Substitutions in a minibinder against a DjlA domain protein

The target is the co-chaperone DjlA N-terminal domain-containing protein from Alphaproteobacteria.

Target sequence: MLDRIRRLFAAPANDNADELDLPEAVAALLVYAAHADGTFEATERETVARLLARRFELDAPQAEALIESADLRVGESVELYGFTRAAKDAMTHEERLDLMEMMWEVVLADGVVDDFEANLMRRLAGLIYVSDRESGEARQRAAENLD

Starting sequence of the 94-residue minibinder: SLTEEERIILDFLIKALEFLKKAKEKLKELGEETPKGYWAVFRGLLEMYRELRKKYPDMKNTEVIIDAIISMPGLIGKDNKRIDELIKALREMQ

This is the structural model for those sequences.
């Protein structure tokens, strides 16, 4: 029964992947993680902007424009699968570990991780081929970064 | 035959999809088919999930619900055809 339900909501199995810009995909994942944690408040927005600026060597206006573009993209019916596929296809394994750490840093920014957030992060790790162990190590590094 | 947990999951997913249809129609009526409106609908789904978890804190198979909720934002900007198909399929499993 549960597998039938999973298949109903699964992303398409075929190779109709969108050609998403990598900075847009990473920004969309970080914004999604921030919204799942809360109402995407100034603290989380500042965290997302800093992470994007560092990863893609952006200045502050460029990072803000990227966040705004990513926030709009959800309203255009973009599925989470498209963003994770773009990251998976464009990134090495080490870069995907760094992405996982970035997502953890966003989720940990306000200090509370609930059941939905923990399950979301486990699912995101699986979609970008990061193991549960590797995700746990990334979480620990993210927590250290926020100290 | 359905386990109690499977019945709870199916009932929740049907209710979440019905909420999604009503929330989409409300956004259209208010002229709020905007990113802010879409995030508000998503937060409504999360609130429904969190209420479910308060009622069933020991539930084991929550990942199937998470997968479904993650997919639902992709339905907001489309007609209700896919939502209606999902509701029908879930009801047939009951």
């Amino acid at each position: 029964m549960l597998d039938r339900i999973r298949r109903l909501f699964a992303a398409p199995a075929n190779d109709n992947a969108d050609e998403l810009d990598l900075p847009e995909a990473v920004a969309a994942l970080l914004v999604y993680a921030a919204h799942a944690d809360g109402t995407f408040e100034a603290t989380e927005r500042e965290t997302v902007a800093r992470l994007l600026a560092r990863r893609f060597e952006l200045d502050a206006p460029q990072a803000e424009a990227l966040i705004e573009s990513a926030d709009l993209r959800v309203g255009e019916s973009v599925e989470l699968y498209g963003f994770t596929r773009a990251a998976k296809d464009a990134m090495t394994h080490e870069e995907r570990l760094d992405l996982m750490e970035m997502m953890w840093e966003v989720v940990l920014a306000d200090g509370v991780v609930d059941d939905f957030e923990a399950n979301l992060m486990r699912r995101l790790a699986g979609l970008i081929y990061v193991s549960d162990r590797e995700s746990g190590e990334a979480r620990q590094r993210a927590a250290e970064n926020l100290d | 035959s359905l386990t109690e947990e499977e019945r709870i999951i199916l009932d929740f997913l049907i209710k979440a999809l019905e909420f999604l249809k009503k929330a989409k129609e409300k956004l259209k009526e208010l002229g709020e088919e905007t990113p802010k409106g879409y995030w508000a609908v998503f937060r409504g789904l999360l609130e429904m999930y969190r209420e479910l978890r308060k009622k069933y804190p020991d539930m084991k198979n929550t990942e199937v619900i998470i997968d479904a909720i993650i997919s639902m934002p992709g339905l907001i900007g489309k007609d209700n055809k896919r939502i209606d198909e999902l509701i029908k399929a879930l009801r047939e499993m009951q």

All structures and binding outcomes here are computed predictions, not assay measurements.

The first variant changes E to N at position 63 and I to W at position 70, both in binder helix 3, and is predicted to hurt binding greatly. N63 trades a salt bridge to target R122 for a hydrogen bond to target N119. W70 leaves target L80 and R123 and reaches target Y32, which binder F42 no longer touches, suggesting that the bulky indole crowds its neighbours.

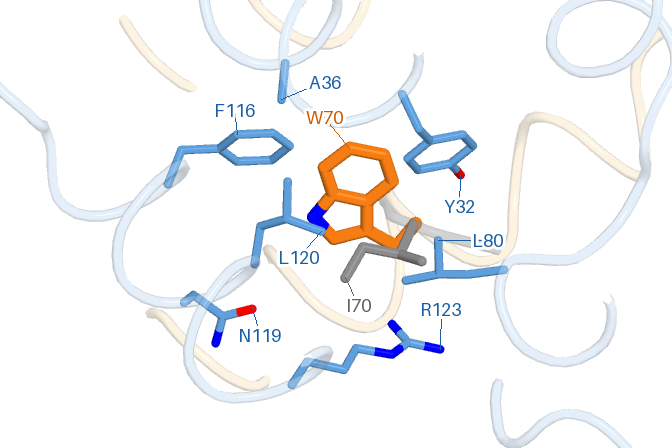
I to W at position 70, with the old side chain gray, the new one orange, and target residues including Y32, L80 and R123 blue. Here and below, any dashes link polar atoms that lie close in one sampled model; some don't hold up in repeat predictions, and the text doesn't count them.

R to F at position 43 with Y to F at position 49: a probable large impairment. In helix 2, F43 adds contacts with target H35 and G38. F49 still lies against target F116 but lacks the hydroxyl that bonded to target D115, a loss the extra packing may not repay.

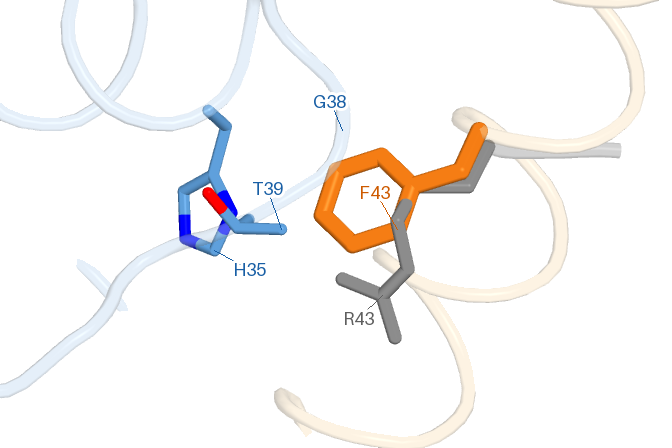
R to F at position 43, beside target H35, G38 and T39.

Here L to K at position 46 and S to A at position 71 are examined. Predicted binding is essentially unaffected, and the starting design remains the incumbent. K46 preserves the packing against target A36 and F116, while A71 settles against target F9. The lysine also bonds to the backbone of target A36 as binder R50 lets go, perhaps an even exchange.

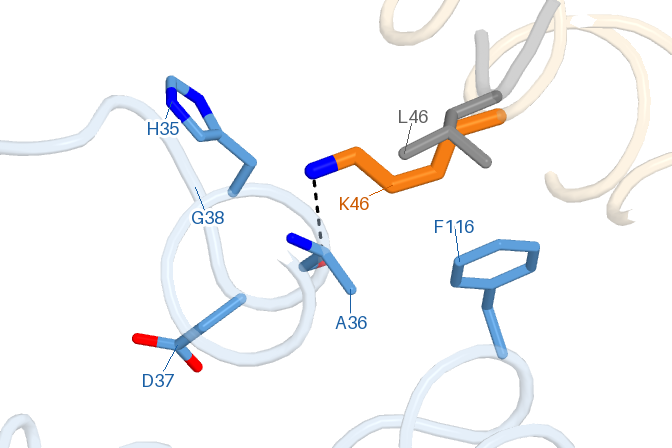
L to K at position 46, near target A36 and F116.

As for P to L at position 35 with Y to A at position 49, this variant is expected to bind far more loosely. L35 touches target D71 as well as L72, but A49 cannot bond to target D115, and binder I69 and I70 lose target F116 and L120, respectively. Removing the tyrosine may unsettle the packing around it.

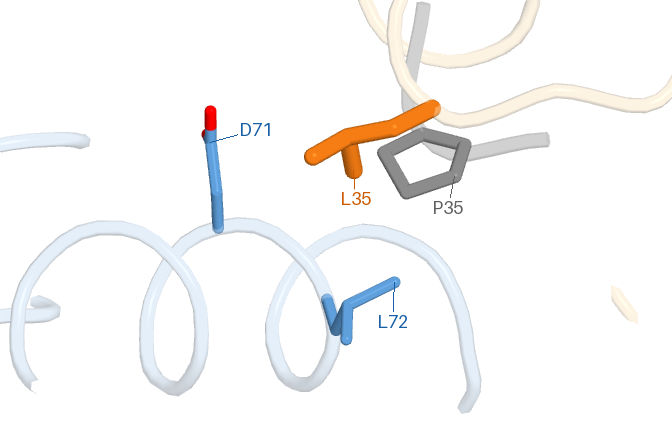
P to L at position 35, beside target D71 and L72.

Consider L to M at position 13 and M to L at position 93, which together hurt modelled binding. M13 in helix 1 meets target F9 more fully than the leucine did. In helix 4, L93 retains target M1 and R4 but loses L8, possibly because branched leucine lacks the reach of methionine.

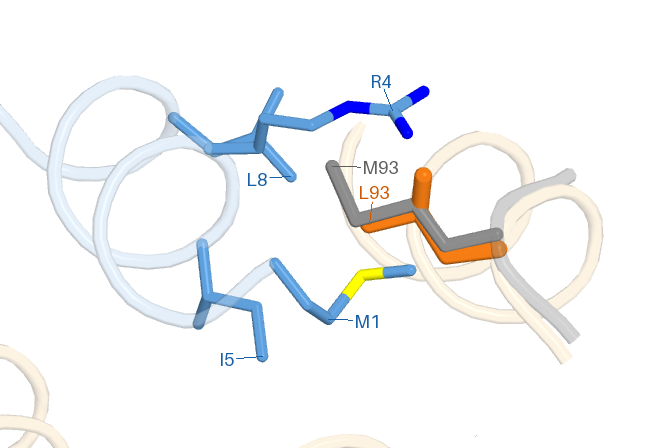
M to L at position 93, with target M1, R4, I5 and L8.

R to Y at position 50 with D to T at position 67: a probable impairment. Y50 replaces a salt bridge to target D114 with a hydrogen bond and releases the backbone of target A36. T67 still touches target R123 but cannot pair with its charge. Neutral groups seem to serve at least one of these charged sites less well.

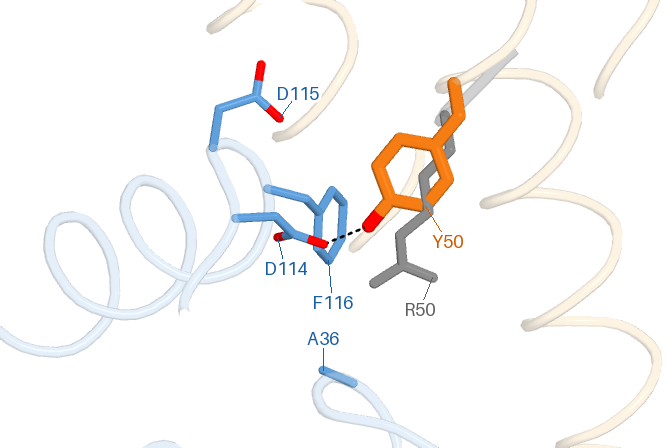
R to Y at position 50, among target A36, D114, D115 and F116.

Next, L to A at position 2 is examined with I to W at position 70. Computed binding is greatly diminished. A2, near the binder's amino terminus, only grazes target M1, which the leucine packed against. W70 again abandons target L80, and binder F42 again loses target Y32. The repetition implicates tryptophan, although neither variant isolates it.

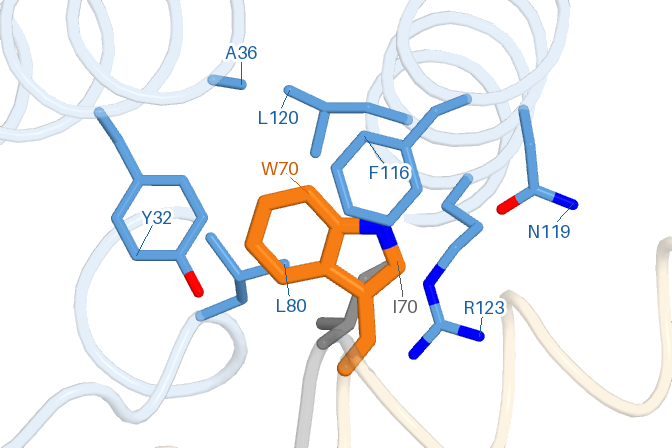
I to W at position 70, among target Y32, A36, L80, F116 and L120.

With Y to W at position 38 and F to W at position 42, the binder is predicted to hold the target about as well as the incumbent does. W38 keeps the contact with target G75, whereas W42 leaves target Y32 and merely brushes H35, A36 and F116. Larger rings on helix 2 appear to add little, and neither is kept.

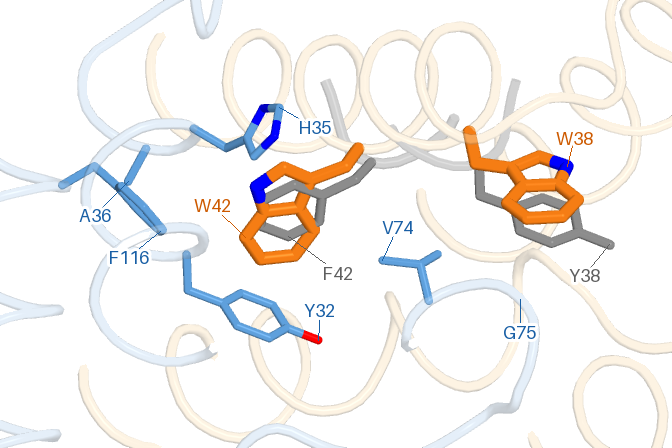
Y to W at position 38 and F to W at position 42, near target Y32, H35 and G75.

Take Y to M at position 49 on its own: it hurts predicted binding. Methionine maintains contact with target F116, but the hydrogen bond to target D115 disappears, and binder I69 parts from F116. This isolates the value of the tyrosine, which probably lies in offering both a ring and a hydroxyl to adjacent aromatic and acidic residues.

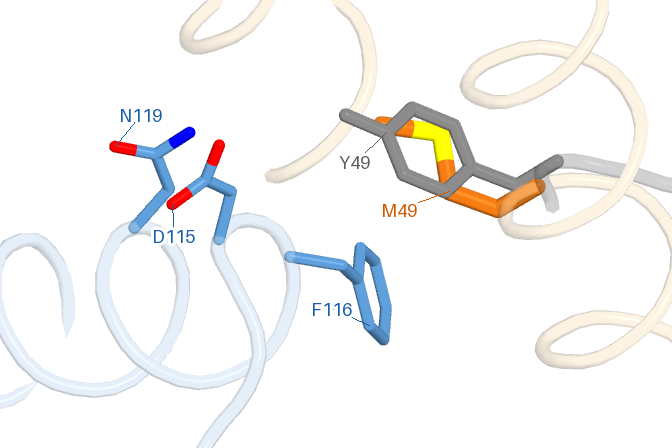
Y to M at position 49, beside target D115, F116 and N119.

Y to V at position 49 with D to Y at position 67: a probable large impairment. The substitutions remove the hydroxyl that bonded to target D115 and the charge that paired with target R123. The variant cannot be placed reliably on the target, so no new contacts are available to explain the result.

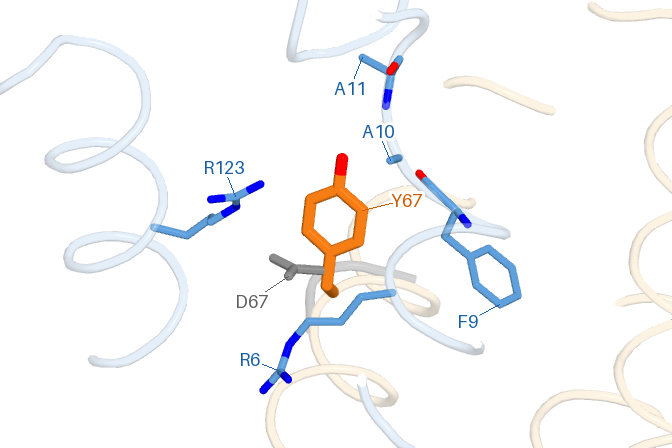
D to Y at position 67, laid onto the earlier design's pose, near target R6, F9 and R123.

Here L to I at position 46 and E to D at position 63 are examined. Predicted binding is enhanced, and both pass into a new incumbent. I46 meets target A36 and F116 as leucine did. The shorter acid at position 63 pairs with target R6 instead of R122, and binder T62 gains a hydrogen bond to target N119, although binder I70 loses target L120. The polar rearrangement may explain the gain, but the substitutions are not tested apart.

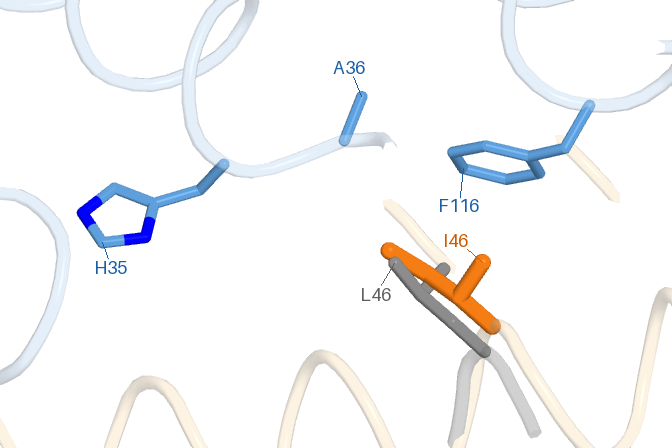
L to I at position 46, with target H35, A36 and F116.

As for I to E at position 70 with S to Q at position 71, the variant is expected to bind more loosely than the new incumbent. E70 exchanges packing against target L80 and Y81 for a salt bridge to target R123, Q71 only skims target F9 and A11, and binder T62 loses its bond to target N119. An ion pair seems a poor replacement for hydrophobic contact here.

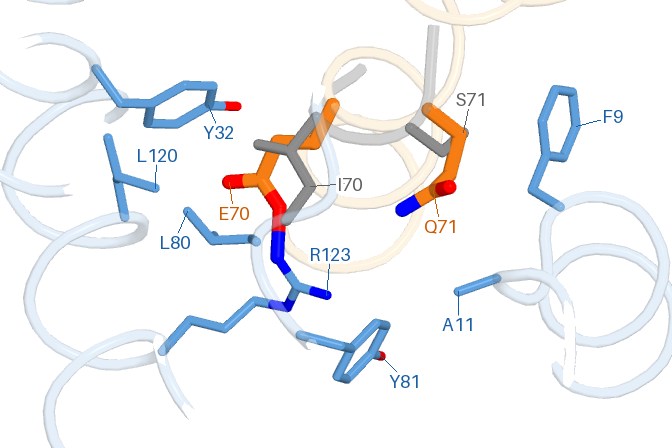
I to E at position 70 and S to Q at position 71, near target F9, L80, Y81 and R123.

Consider W to S at position 39 with Y to M at position 49, a pair that severely hurts modelled binding. W39 lies against target Y32, H35 and V74 and bonds to D71, whereas serine scarcely reaches H35. M49 again forfeits the bond to target D115. The setback is larger than for M49 alone in the earlier incumbent, suggesting that the indole is an anchor.

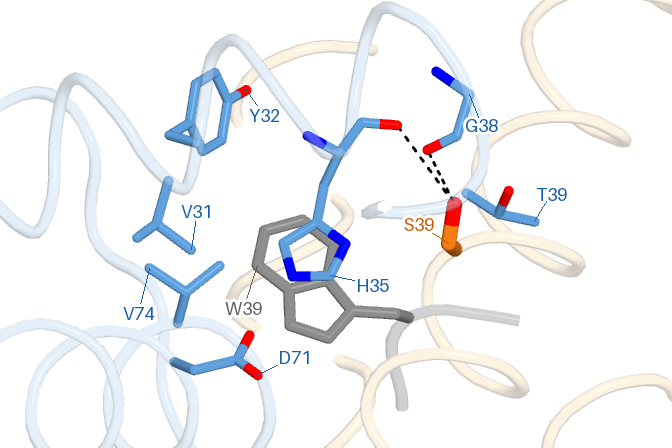
W to S at position 39, among target Y32, H35, D71 and V74.

Y to N at position 38: a probable improvement, which is carried forward. Where tyrosine rested against target G75 and E76, asparagine hydrogen bonds to their backbone. These residues end a target helix, where backbone groups often lack partners, so a small amide plausibly suits the site better than either tyrosine or tryptophan.

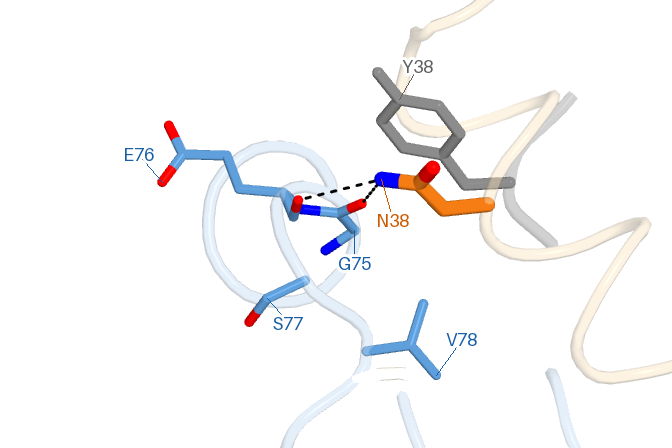
Y to N at position 38, beside target G75, E76, S77 and V78.

Here I to T at position 66 and P to G at position 73 are examined. Computed binding is enhanced, and this variant becomes the incumbent. T66 keeps the packing against target F116 and N119 and adds a hydrogen bond to the latter. G73 largely gives up target V78, while binder I69 gains target F116 and binder I70 gains target L120 and R123. The new hydroxyl, a relaxation of helix 3 without proline, or both could be responsible.

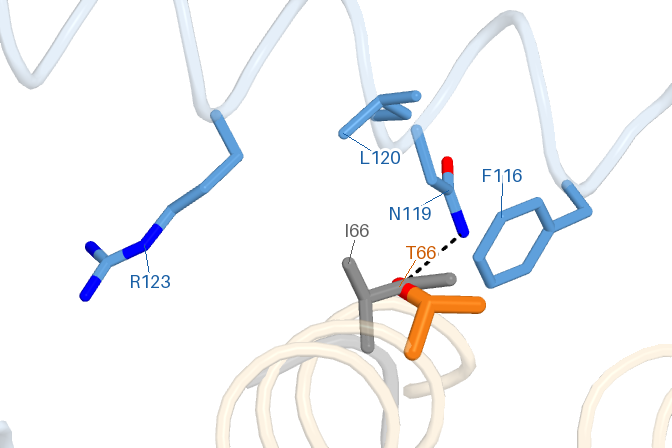
I to T at position 66, with target F116, N119, L120 and R123.

With N to E at position 61 and D to N at position 67, predicted binding is much like that of the incumbent, which is retained. E61, in the loop before helix 3, still touches target L2 and takes over the salt bridge to target R6 from binder D63. N67 loses the salt bridge to target R123, so that pairing is apparently either dispensable or compensated here.

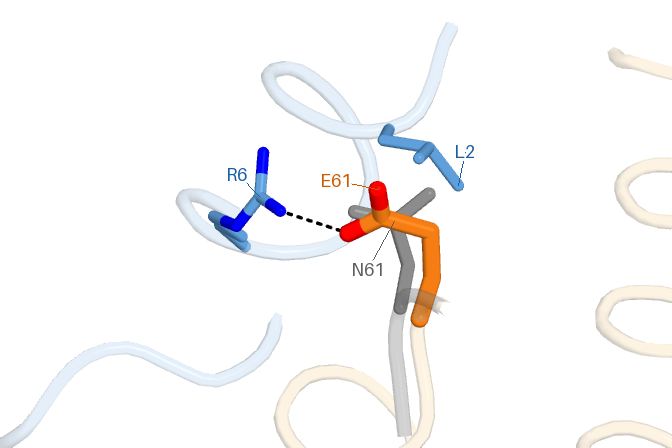
N to E at position 61, beside target L2 and R6.

The best design overall carries Y to N at position 38, L to I at position 46, E to D at position 63, I to T at position 66 and P to G at position 73. It is predicted to bind far better than the starting design, and its interface is modelled with confidence.

Final sequence: SLTEEERIILDFLIKALEFLKKAKEKLKELGEETPKGNWAVFRGLIEMYRELRKKYPDMKNTDVITDAIISMGGLIGKDNKRIDELIKALREMQ

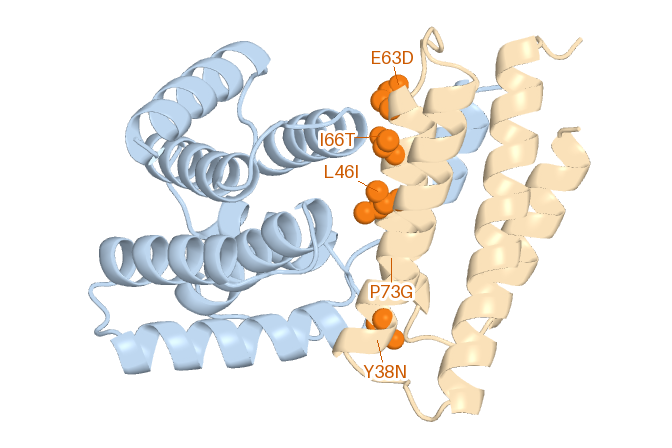
The whole final complex, with the target pale blue, the binder pale orange, and side chains that differ from the start as orange spheres.

Against this target, the predictions favor hydrophobic packing bordered by well-placed polar groups. On binder helix 2, they favor tryptophan at position 39 against target Y32, H35 and V74, and tyrosine at position 49 for target D115 and F116. Asparagine suits position 38, where it meets the target backbone, and aliphatic packing suits position 46. Binder R50 and R53 complement target D114 and D115. The evidence is most direct for positions 38 and 49, each of which is tested alone.

On helix 3, the predictions favor isoleucine at position 70 against target L80 and L120. As members of paired substitutions, they also favor aspartate at position 63 for target R6, threonine at position 66 for target N119, and glycine at position 73. On helix 4, nonpolar L86, L90 and M93 cover the patch around target L8 and F9. The same predictions argue against bulk or charge at position 70, shrinking W39 and replacing Y49, and, less directly, against replacing M93 or neutralizing R50 and D67 together.